Tuning an antibody against an ArsR/SmtB family transcription factor

The target is an ArsR/SmtB family transcription factor from Enterobacter, possibly a single domain of it: MDNAEKHLYSQMGSIARLLGNGHRMEILVHLAEKDLSVNILSALTGLSINNISKHLQTLRHGNFVLCQKKGRSNIYKLADDSIKSFLTSLRFFVESDNGAKDK

The starting antibody Fv, with heavy and light chains each numbered sequentially: VH: EVQLQQSGAELVRPGASVKLSCTTSGFTFGSYYIHWVKQRPEQGLEWIGRLNMGRRSTKYDPKFQGKATITVDTSSNTAYLHLSSLTSEDTAVYYCDGFQPSDPITYWGPGTSVTVSS VL: DIVMTQSPSSLTVTTGEKVTMTCKSSQSLLSSAWLSLTFTWYQQKPGQSPKLLIYWASTRASGVPDRFTGSGSGTDFTLSISGVQAEDLAVYYCQNRSSRSVTFGAGTKLELK

Folding the sequences together gives this model.
């Protein structure tokens, strides 16, 4: 295995650790529906504004979300439509294989 | 590039059984689903069930439990819909569609007409 | 599972008019935000297979003209056609397609005056 391939696996591991939080997954699903402020995400999730801000900072660092300032509010959105594909694939994996029998 | 081919029209008697086929090609590497959809004359679309081509697992709408059975031949990328104890209510066009969770685009076969008559 | 209720059942219009049809989803076990990821619109012309029109509630499939707009959130979704053309005459179906359930609406038939 060459150095470029080892680096790829390291990057994949870092992204997986970043996504290994249920609150961050929930935030991504809400942002897949529409662009939202920290205040609205706090209301939707029941998490404090500070907790949402920390999760969004983590997601932004990993390039999962973008932030745009509108007036006094920061509005967050998904960085790319591929994140929607990832969310739907993961849901199918979790729900189809975890105790469900399709036959 | 992605193609679904379906078997030809069927004319069958009440009480008989029929086996419809859906052969797929051009799907990218990975697990994908074949869904079966019923459409009676002048009526809407009804989901029958689905098959995961890789895992061979199935899921059915409760309405079709006991009526429909979905099977697969993975060597030929062919899904089958078995319909039993046919009645006039089973007269319909039966579509297959192809779906992957990572790609929400659905690819539809041309449909197979089944006519149940005495 | 989820029930998809479309309205109206039919529309009669003149070419060039704006048309709006709706699809409402029943309650889901999961947050309604997931519905935007599983919500789809199809167009079916007489004698043809359904054709994918809109996915992820608002994303046009390849080759679908700009006059088709999907919108909505929560449980309420809308398909609009700005400037209807003769080739748009079809039945339009909404669908929820998820790991837990797959359900079509009953359809909205679009006809020309």
């Amino acid at each position: 295995m060459d150095n470029a391939e080892k680096h790829l696996y390291s990057q994949m591991g870092s992204i997986a650790r970043l996504l290994g939080n249920g609150h961050r997954m929930e935030i991504l699903v809400h942002l897949a529906e529409k662009d939202l402020s920290v205040n609205i995400l706090s209301a939707l999730t029941g998490l404090s504004i500070n907790n949402i801000s920390k999760h969004l900072q983590t997601l932004r660092h990993g390039n999962f979300v973008l932030c745009q300032k509108k007036g006094r509010s920061n509005i967050y959105k998904l960085a790319d439509d591929s994140i929607k594909s990832f969310l739907t694939s993961l849901r199918f994996f979790v729900e189809s294989d975890n105790g469900a029998k399709d036959k | 590039e992605v193609q679904l081919q379906q078997s030809g029209a069927e004319l069958v008697r009440p009480g008989a059984s029929v086996k419809l086929s859906c052969t797929t090609s051009g799907f990218t590497f990975g697990s994908y689903y074949i869904h079966w959809v019923k459409q009676r004359p002048e009526q809407g679309l009804e989901w029958i069930g689905r098959l995961n081509m890789g895992r061979r697992s199935t899921k059915y709408d409760p309405k079709f439990q006991g009526k429909a059975t979905i099977t697969v031949d993975t060597s030929s990328n062919t899904a089958y819909l078995h319909l039993s104890s046919l009645t006039s209510e089973d007269t319909a066009v039966y579509y297959c569609d192809g779906f992957q969770p990572s790609d929400p685009i659905t690819y539809w076969g041309p449909g197979t007409s089944v006519t149940v008559s005495s | 599972d989820i029930v998809m209720t479309q309205s109206p059942s039919s529309l009669t219009v003149t070419t060039g008019e704006k048309v709006t049809m709706t699809c409402k989803s029943s309650q889901s076990l999961l947050s309604s935000a997931w519905l935007s990821l599983t919500f789809t619109w199809y167009q079916q012309k007489p004698g043809q297979s359904p054709k994918l029109l809109i996915y992820w509630a608002s994303t046009r499939a390849s080759g679908v003209p700009d006059r088709f707009t999907g919108s909505g959130s929560g449980t309420d979704f809308t398909l609009s056609i700005s400037g209807v053309q003769a080739e748009d005459l079809a039945v339009y179906y909404c669908q929820n397609r998820s790991s837990r359930s797959v359900t079509f609406g009953a359809g909205t038939k679009l006809e020309l005056k």

Every structure and outcome here is a computed prediction, and none has been tested by experiment.

1. Problem: How does the starting design respond to three light-chain mutations, serine 31 to asparagine, alanine 33 to glycine and arginine 100 to asparagine? Solution: It comes out ahead in the prediction, and this variant becomes the running best. Light Ser31 only grazed target His30, whereas asparagine hydrogen-bonds to it and to the Glu26 backbone while resting against Val29. Light Gly33 gives up most of alanine's contact, but neighbouring Ser32 gains a hydrogen bond to target Glu33. Replacing light Arg100 sacrifices a salt bridge with target Glu95 and removes a positive charge near target Arg91. The new bonds and reduced repulsion may both help.

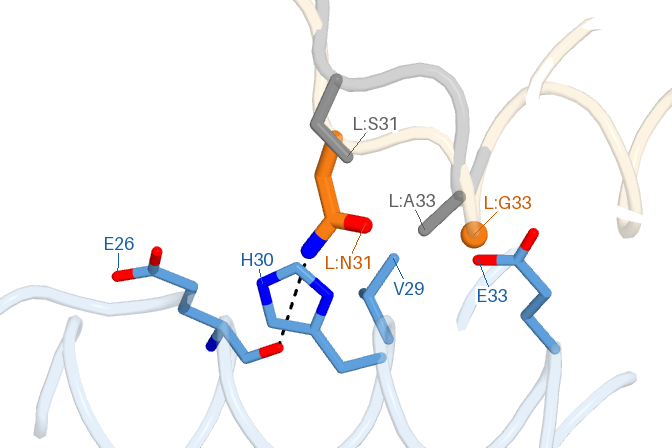
Light serine 31 to asparagine and alanine 33 to glycine beside target Glu26, Val29, His30 and Glu33, with old side chains gray, new ones orange and target residues blue. Here and below, any dashes link polar atoms that lie close in one sampled model; the discussion ignores those that don't recur across predictions.

2. Problem: What follows from heavy serine 57 to valine, light asparagine 31 to tryptophan and light serine 98 to alanine? Solution: The design falls far behind in the prediction. Light Trp31 lies against target Arg91, abandoning asparagine's hydrogen bonds to Glu26 and His30, and light Ser32 lets go of target Glu33. Both replaced serines had only faint contacts, so position 31 is the likeliest cause.

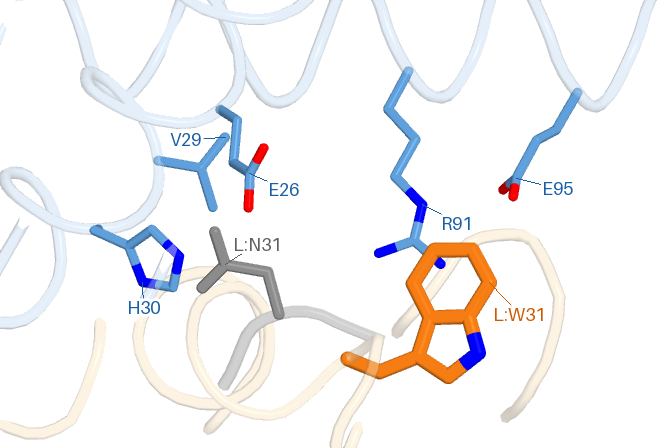
Light asparagine 31 to tryptophan, with target Glu26, Val29, His30 and Arg91.

3. Problem: Suppose the trial combines heavy arginine 56 to glycine, light tryptophan 34 to phenylalanine and light serine 36 to phenylalanine. How does it fare? Solution: It comes out behind. Light Trp34 spanned target Val29, Leu87 and Arg91, and the smaller ring no longer reaches Leu87. Light position 36 still touches target Glu33. Heavy Arg56 had little contact itself, but its neighbour Arg55 loses a salt bridge to target Asp97, perhaps because glycine loosens the loop.

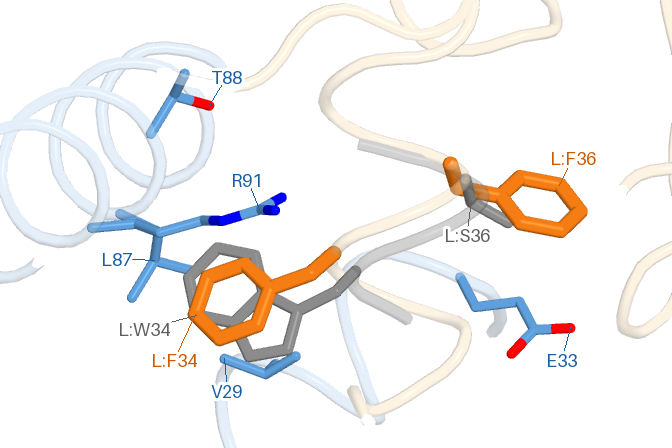
Light tryptophan 34 and serine 36, each changed to phenylalanine, with target Val29, Glu33, Leu87 and Arg91.

4. Problem: Where do heavy serine 57 to lysine, heavy proline 101 to methionine and light leucine 30 to valine leave the design? Solution: They leave it far behind in the prediction. Heavy Lys57 reaches target Asp97, and light Val30 drops a faint contact with target Arg91. Heavy Met101 still meets target Phe92 but lacks the backbone hydrogen bond to Thr88. Heavy Tyr33 also loses target Phe92 and Ser96, and heavy Ser102 loses target Ser85. Proline's rigidity may help hold this region in shape.

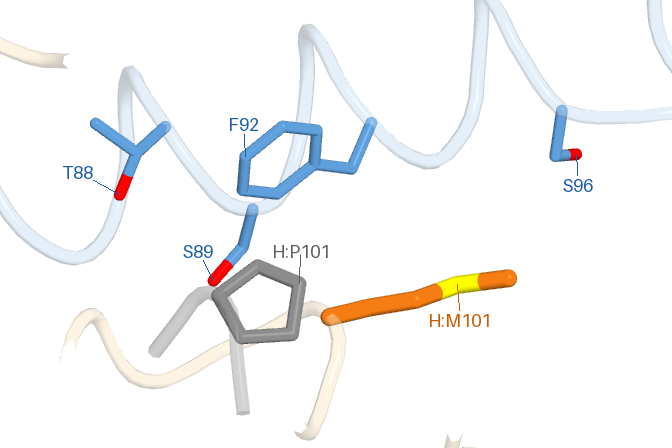
Heavy proline 101 to methionine, with target Thr88, Ser89, Phe92 and Ser96.

5. Problem: What happens with heavy serine 57 to alanine, light serine 32 to lysine and light glycine 33 to arginine? Solution: The prediction puts this variant far behind. Light Arg33 forms a salt bridge with target Glu26, but light Lys32 loses serine's bond to target Glu33, and light Asn31 trades target Val29 and His30 for Arg91. Heavy Ala57 has no lasting contact. A new charge pair apparently cannot make up for disturbing the light loop's fit.

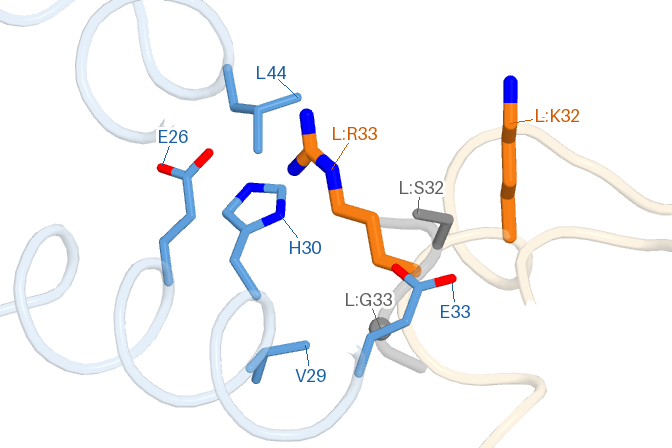
Light glycine 33 to arginine and serine 32 to lysine, with target Glu26, Val29, His30 and Glu33.

6. Problem: How does the heavy chain take serine 57 to alanine together with phenylalanine 99 to isoleucine? Solution: The pair comes out far behind. Heavy Ala57 now touches target Asp97, but heavy Ile99 loses the contact phenylalanine made with target Phe92. Heavy Tyr33 and Arg55 also release target Ser96 and Asp97, respectively. A branched aliphatic side chain probably cannot replace the broad face of an aromatic ring here.

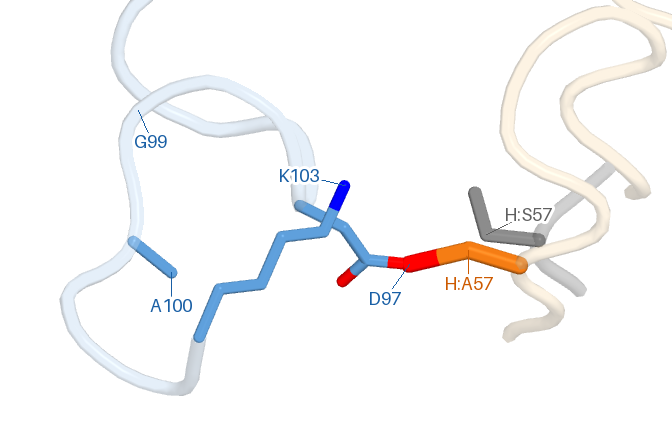
Heavy serine 57 to alanine, with target Asp97, Gly99, Ala100 and Lys103.

7. Problem: What is the effect of light asparagine 31 to lysine with light serine 98 to alanine? Solution: Predicted binding ends up far behind the running best. Light Lys31 keeps none of asparagine's contacts with target Glu26, Val29 and His30, and light Ser32 again loses target Glu33. Light Ala98 stays marginal, as serine was. The site seems to suit a short amide, although the alanine also accompanied tryptophan in trial 2 and cannot be cleared.

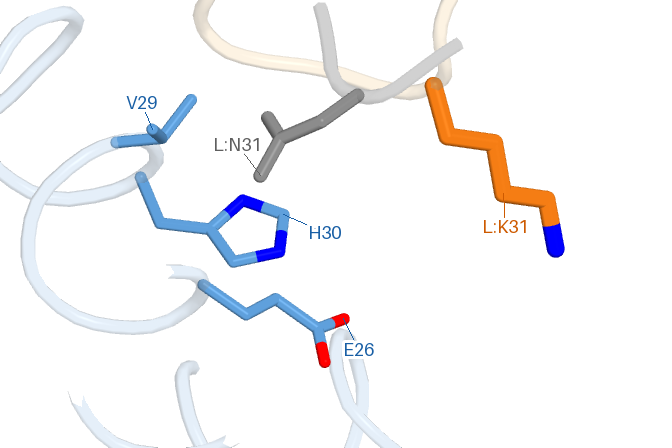
Light asparagine 31 to lysine, with target Glu26, Val29 and His30.

8. Problem: Which way does the design move with heavy serine 57 to histidine, light asparagine 31 to phenylalanine and light serine 99 to threonine? Solution: It drops far behind. Light Thr99 preserves serine's hydrogen bond to target Glu95 and adds contact with Ser96, while heavy His57 finds no partner. Light Phe31 merely brushes target Arg91. As with tryptophan and lysine, the bonds from light positions 31 and 32 disappear, which points to asparagine even without the Ala98 mutation.

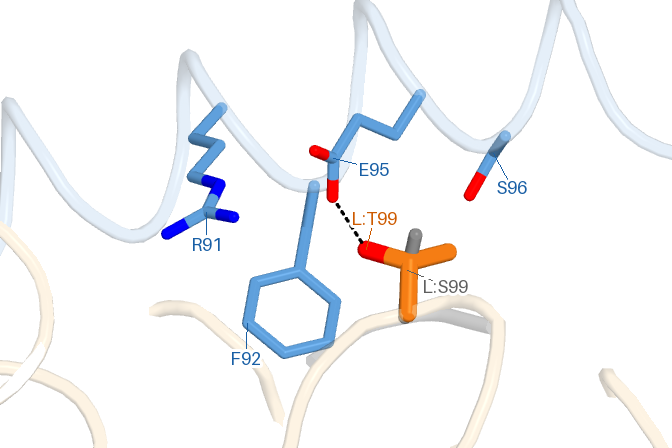
Light serine 99 to threonine, with target Arg91, Phe92, Glu95 and Ser96.

9. Problem: What comes of heavy proline 101 to glycine and light asparagine 100 to aspartate? Solution: The result is behind in the prediction. Heavy Gly101 loses the backbone bond to target Thr88 and most contact with Phe92. Light Asp100 remains at the fringe of target Glu95, now with a like charge. Heavy Arg55 exchanges its salt bridge to target Asp97 for a hydrogen bond to Asn98. Lost packing, added flexibility or repulsion could each contribute.

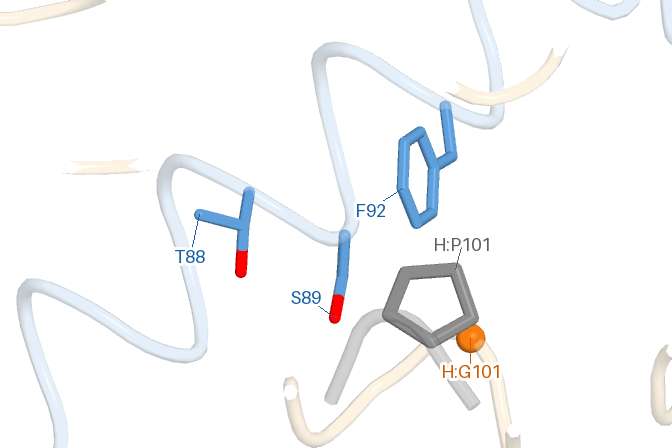
Heavy proline 101 to glycine, with target Thr88, Ser89 and Phe92.

10. Problem: How do heavy arginine 56 to lysine and heavy phenylalanine 99 to tryptophan compare with the running best? Solution: They come out about level and are not kept. Heavy Trp99 maintains the contact with target Phe92 that isoleucine lost, consistent with a preference for aromatic rings. Heavy Lys56 gives up only a fleeting touch on target Lys103. Heavy Tyr33 loses its bond to target Ser96, with no clear overall cost.

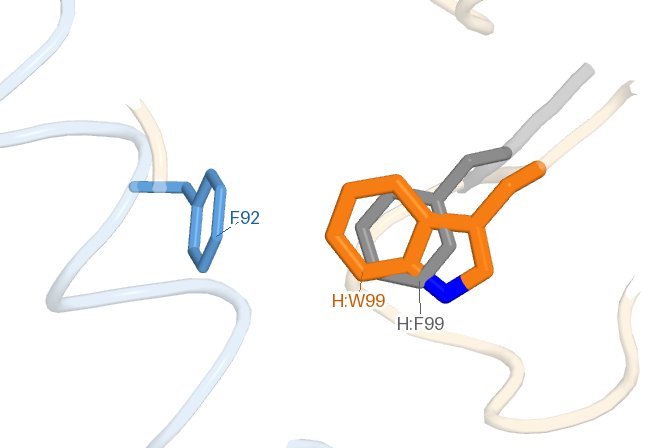
Heavy phenylalanine 99 to tryptophan, with target Phe92.

11. Problem: What do light leucine 30 to aspartate and light serine 32 to glycine do? Solution: They put the design far behind. Light Leu30 hardly met target Arg91, and aspartate makes no lasting contact. Light Gly32 has no hydroxyl to offer target Glu33. Light Asn31 also slips off target Val29, and light Leu37 off Thr88, suggesting that the mutations unsettle the whole loop.

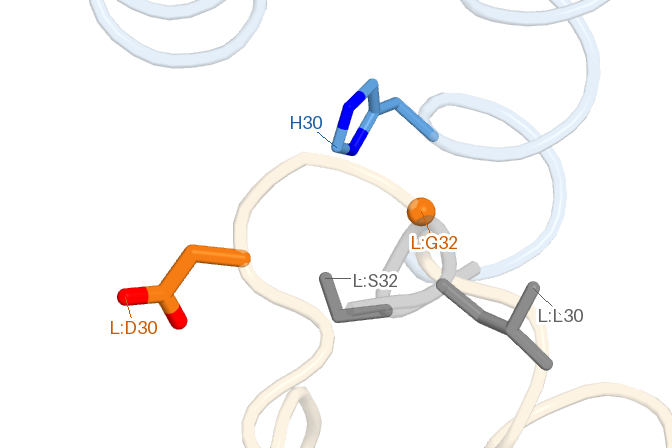
Light serine 32 to glycine and leucine 30 to aspartate, with target His30 and the old binder overlaid on the new pose.

12. Problem: What is the outcome of heavy asparagine 52 to serine with light leucine 37 to tryptophan? Solution: This variant lands far behind in the prediction. Light Trp37 touches the same target residues as leucine, Ala32, Lys84, Leu87 and Thr88, and heavy Ser52 loses only a slight contact with target Ser96. Those contacts do not explain the drop. Crowding is possible, since light Asn31 leaves target Val29 and heavy Pro101 loses its bond to target Thr88.

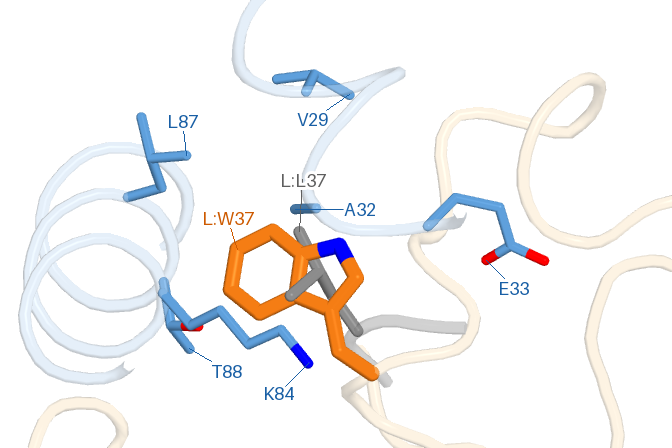
Light leucine 37 to tryptophan, with target Ala32, Lys84, Leu87 and Thr88.

13. Problem: How does the design fare with light serine 36 to isoleucine and light serine 99 to proline? Solution: It comes out ahead, and both mutations enter the running best. Light Ile36 lies against target Glu33, as serine did. Light Pro99 surrenders a hydrogen bond to target Glu95 but nestles among Arg91, Phe92, Glu95 and Ser96. Heavy Arg50 gains bonds to target Ser96 and Asp97, and heavy Asn52 to Asp97. Together these gains seem to outweigh the losses, which include heavy Pro101's bond to target Thr88.

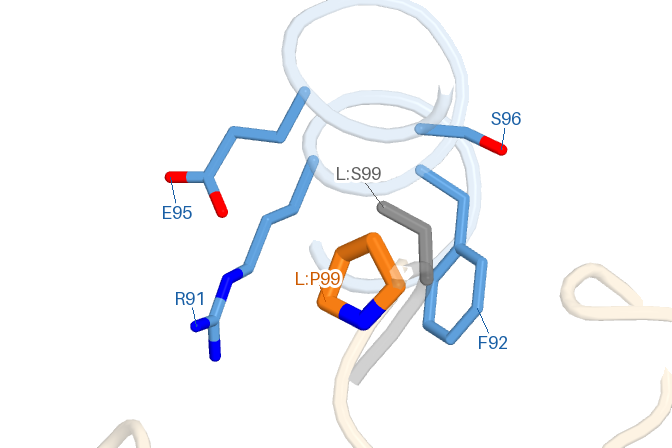
Light serine 99 to proline, with target Arg91, Phe92, Glu95 and Ser96.

14. Problem: What results from heavy serine 57 to threonine and light serine 32 to glutamine? Solution: The prediction is roughly unchanged, so the running best stays. Heavy Ser57 now hydrogen-bonds to target Asp97, and threonine retains that bond while adding packing, though heavy Arg55 loses its salt bridge there. Light Gln32 touches target Glu33 without serine's hydrogen bond, so that bond appears dispensable in this setting.

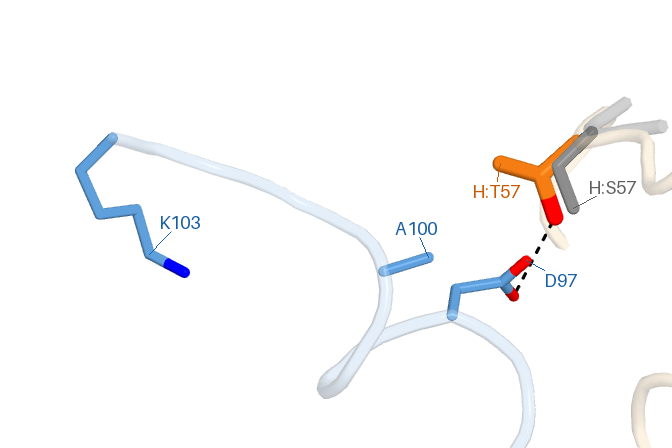
Heavy serine 57 to threonine, with target Asp97, Ala100 and Lys103.

15. Problem: Take heavy phenylalanine 99 to tyrosine, heavy proline 101 to serine and light serine 32 to arginine. Where does the design stand? Solution: It stands behind the running best. Heavy Tyr99 and Ser101 both still meet target Phe92, but proline's contact with Thr88 is gone, as are heavy Ser102's backbone bonds to target Ser85 and Ser89. Light Arg32 touches target Glu33 without forming a salt bridge. Like methionine and glycine, serine may support the heavy loop less well than proline.

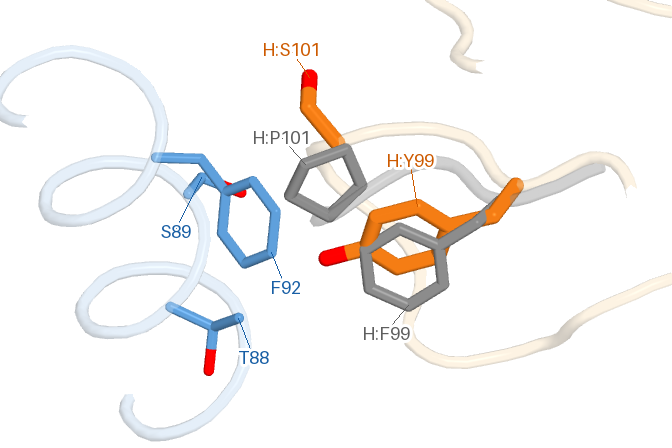
Heavy proline 101 to serine and phenylalanine 99 to tyrosine, with target Thr88, Ser89 and Phe92.

16. Problem: What follows from heavy serine 102 to phenylalanine and light proline 99 to serine? Solution: The design comes out far behind. The antibody shifts on the target, and neither new residue holds a contact. Heavy Ser102's backbone bonds to target Ser85 and Ser89 vanish, along with light Pro99's packing around target Phe92. Earlier designs accommodated light Ser99, so the bulk of heavy Phe102 is the stronger suspect.

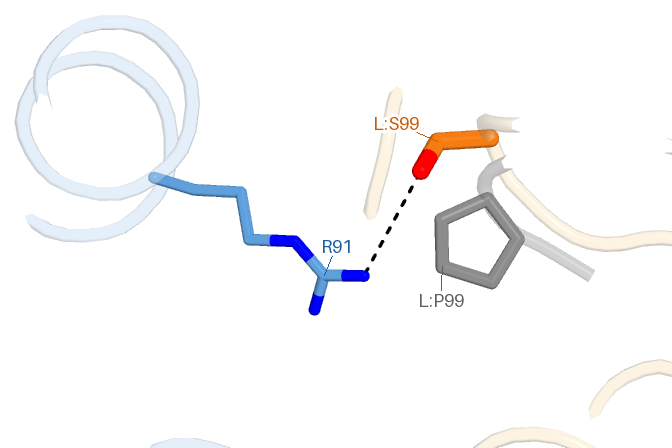
Light proline 99 to serine, with target Arg91 and the old binder overlaid on the new pose.

17. Problem: What happens with heavy asparagine 52 to tryptophan and heavy serine 57 to tyrosine? Solution: The pair comes out ahead in the prediction and is carried forward. Both old side chains hydrogen-bonded to target Asp97. Heavy Trp52 instead covers target Phe93 and Ser96, while heavy Tyr57 lies along target Asp97 and Asn98. Heavy Arg55 moves onto target Phe93, heavy Thr58 bonds through its backbone to target Asn98, and heavy Arg50 swaps its earlier bonds for one to the target's Asp97 backbone. Broader aromatic packing plausibly repays the lost polar contacts, though neither mutation is tested alone.

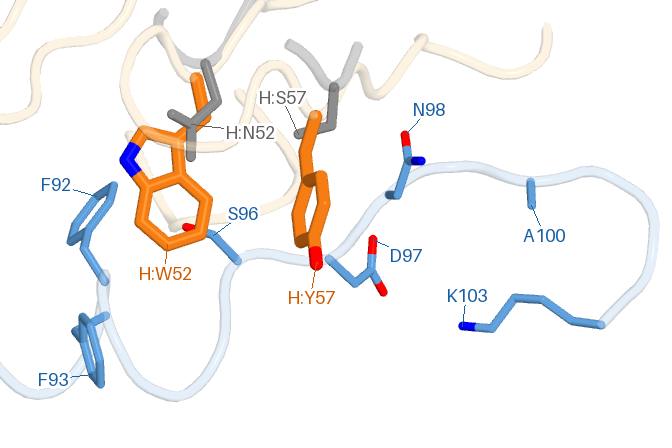
Heavy asparagine 52 to tryptophan and serine 57 to tyrosine, with target Phe93, Ser96, Asp97 and Asn98.

The overall best combines trials 1, 13 and 17, and comes out far ahead of the start with a confidently predicted interface: VH: EVQLQQSGAELVRPGASVKLSCTTSGFTFGSYYIHWVKQRPEQGLEWIGRLWMGRRYTKYDPKFQGKATITVDTSSNTAYLHLSSLTSEDTAVYYCDGFQPSDPITYWGPGTSVTVSS VL: DIVMTQSPSSLTVTTGEKVTMTCKSSQSLLNSGWLILTFTWYQQKPGQSPKLLIYWASTRASGVPDRFTGSGSGTDFTLSISGVQAEDLAVYYCQNRSPNSVTFGAGTKLELK

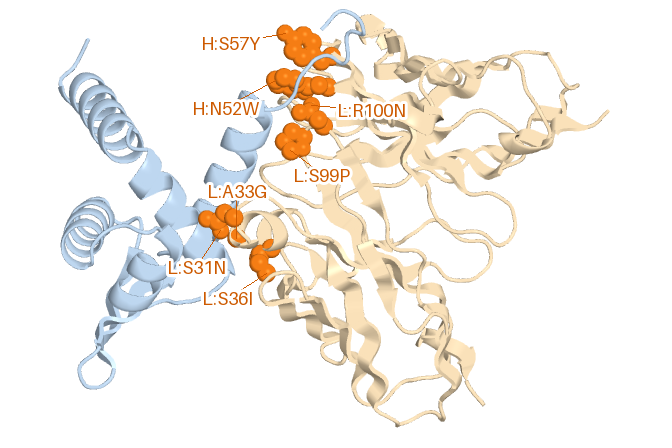
The final complex, with the target pale blue, the binder pale orange and side chains that differ from the start as orange spheres.

What does this target want from a binder? The predictions favor rings around its Phe92 and Phe93: aromatic side chains at heavy 33, 52 and 99, and prolines at heavy 101 and light 99. Along the adjoining target loop, they favor heavy Tyr57 against Asp97 and Asn98, with heavy Arg50, Thr58 and Lys59 supplying polar bonds. A small residue at heavy 102 seems to let the backbone reach target Ser85 and Ser89.

Near target Val29, His30 and Glu33, the predictions favor a compact amide at light 31 and a neutral polar residue at light 32. Light Trp34 and Leu37 provide hydrophobic packing toward target Leu87, and light Trp56 covers target Asp81 and Lys84.

They disfavor aromatic or long charged side chains at light 31, extra bulk at light 37 or heavy 102, a non-aromatic heavy 99 and replacement of heavy Pro101. Because every trial combines mutations, each of these preferences remains an inference.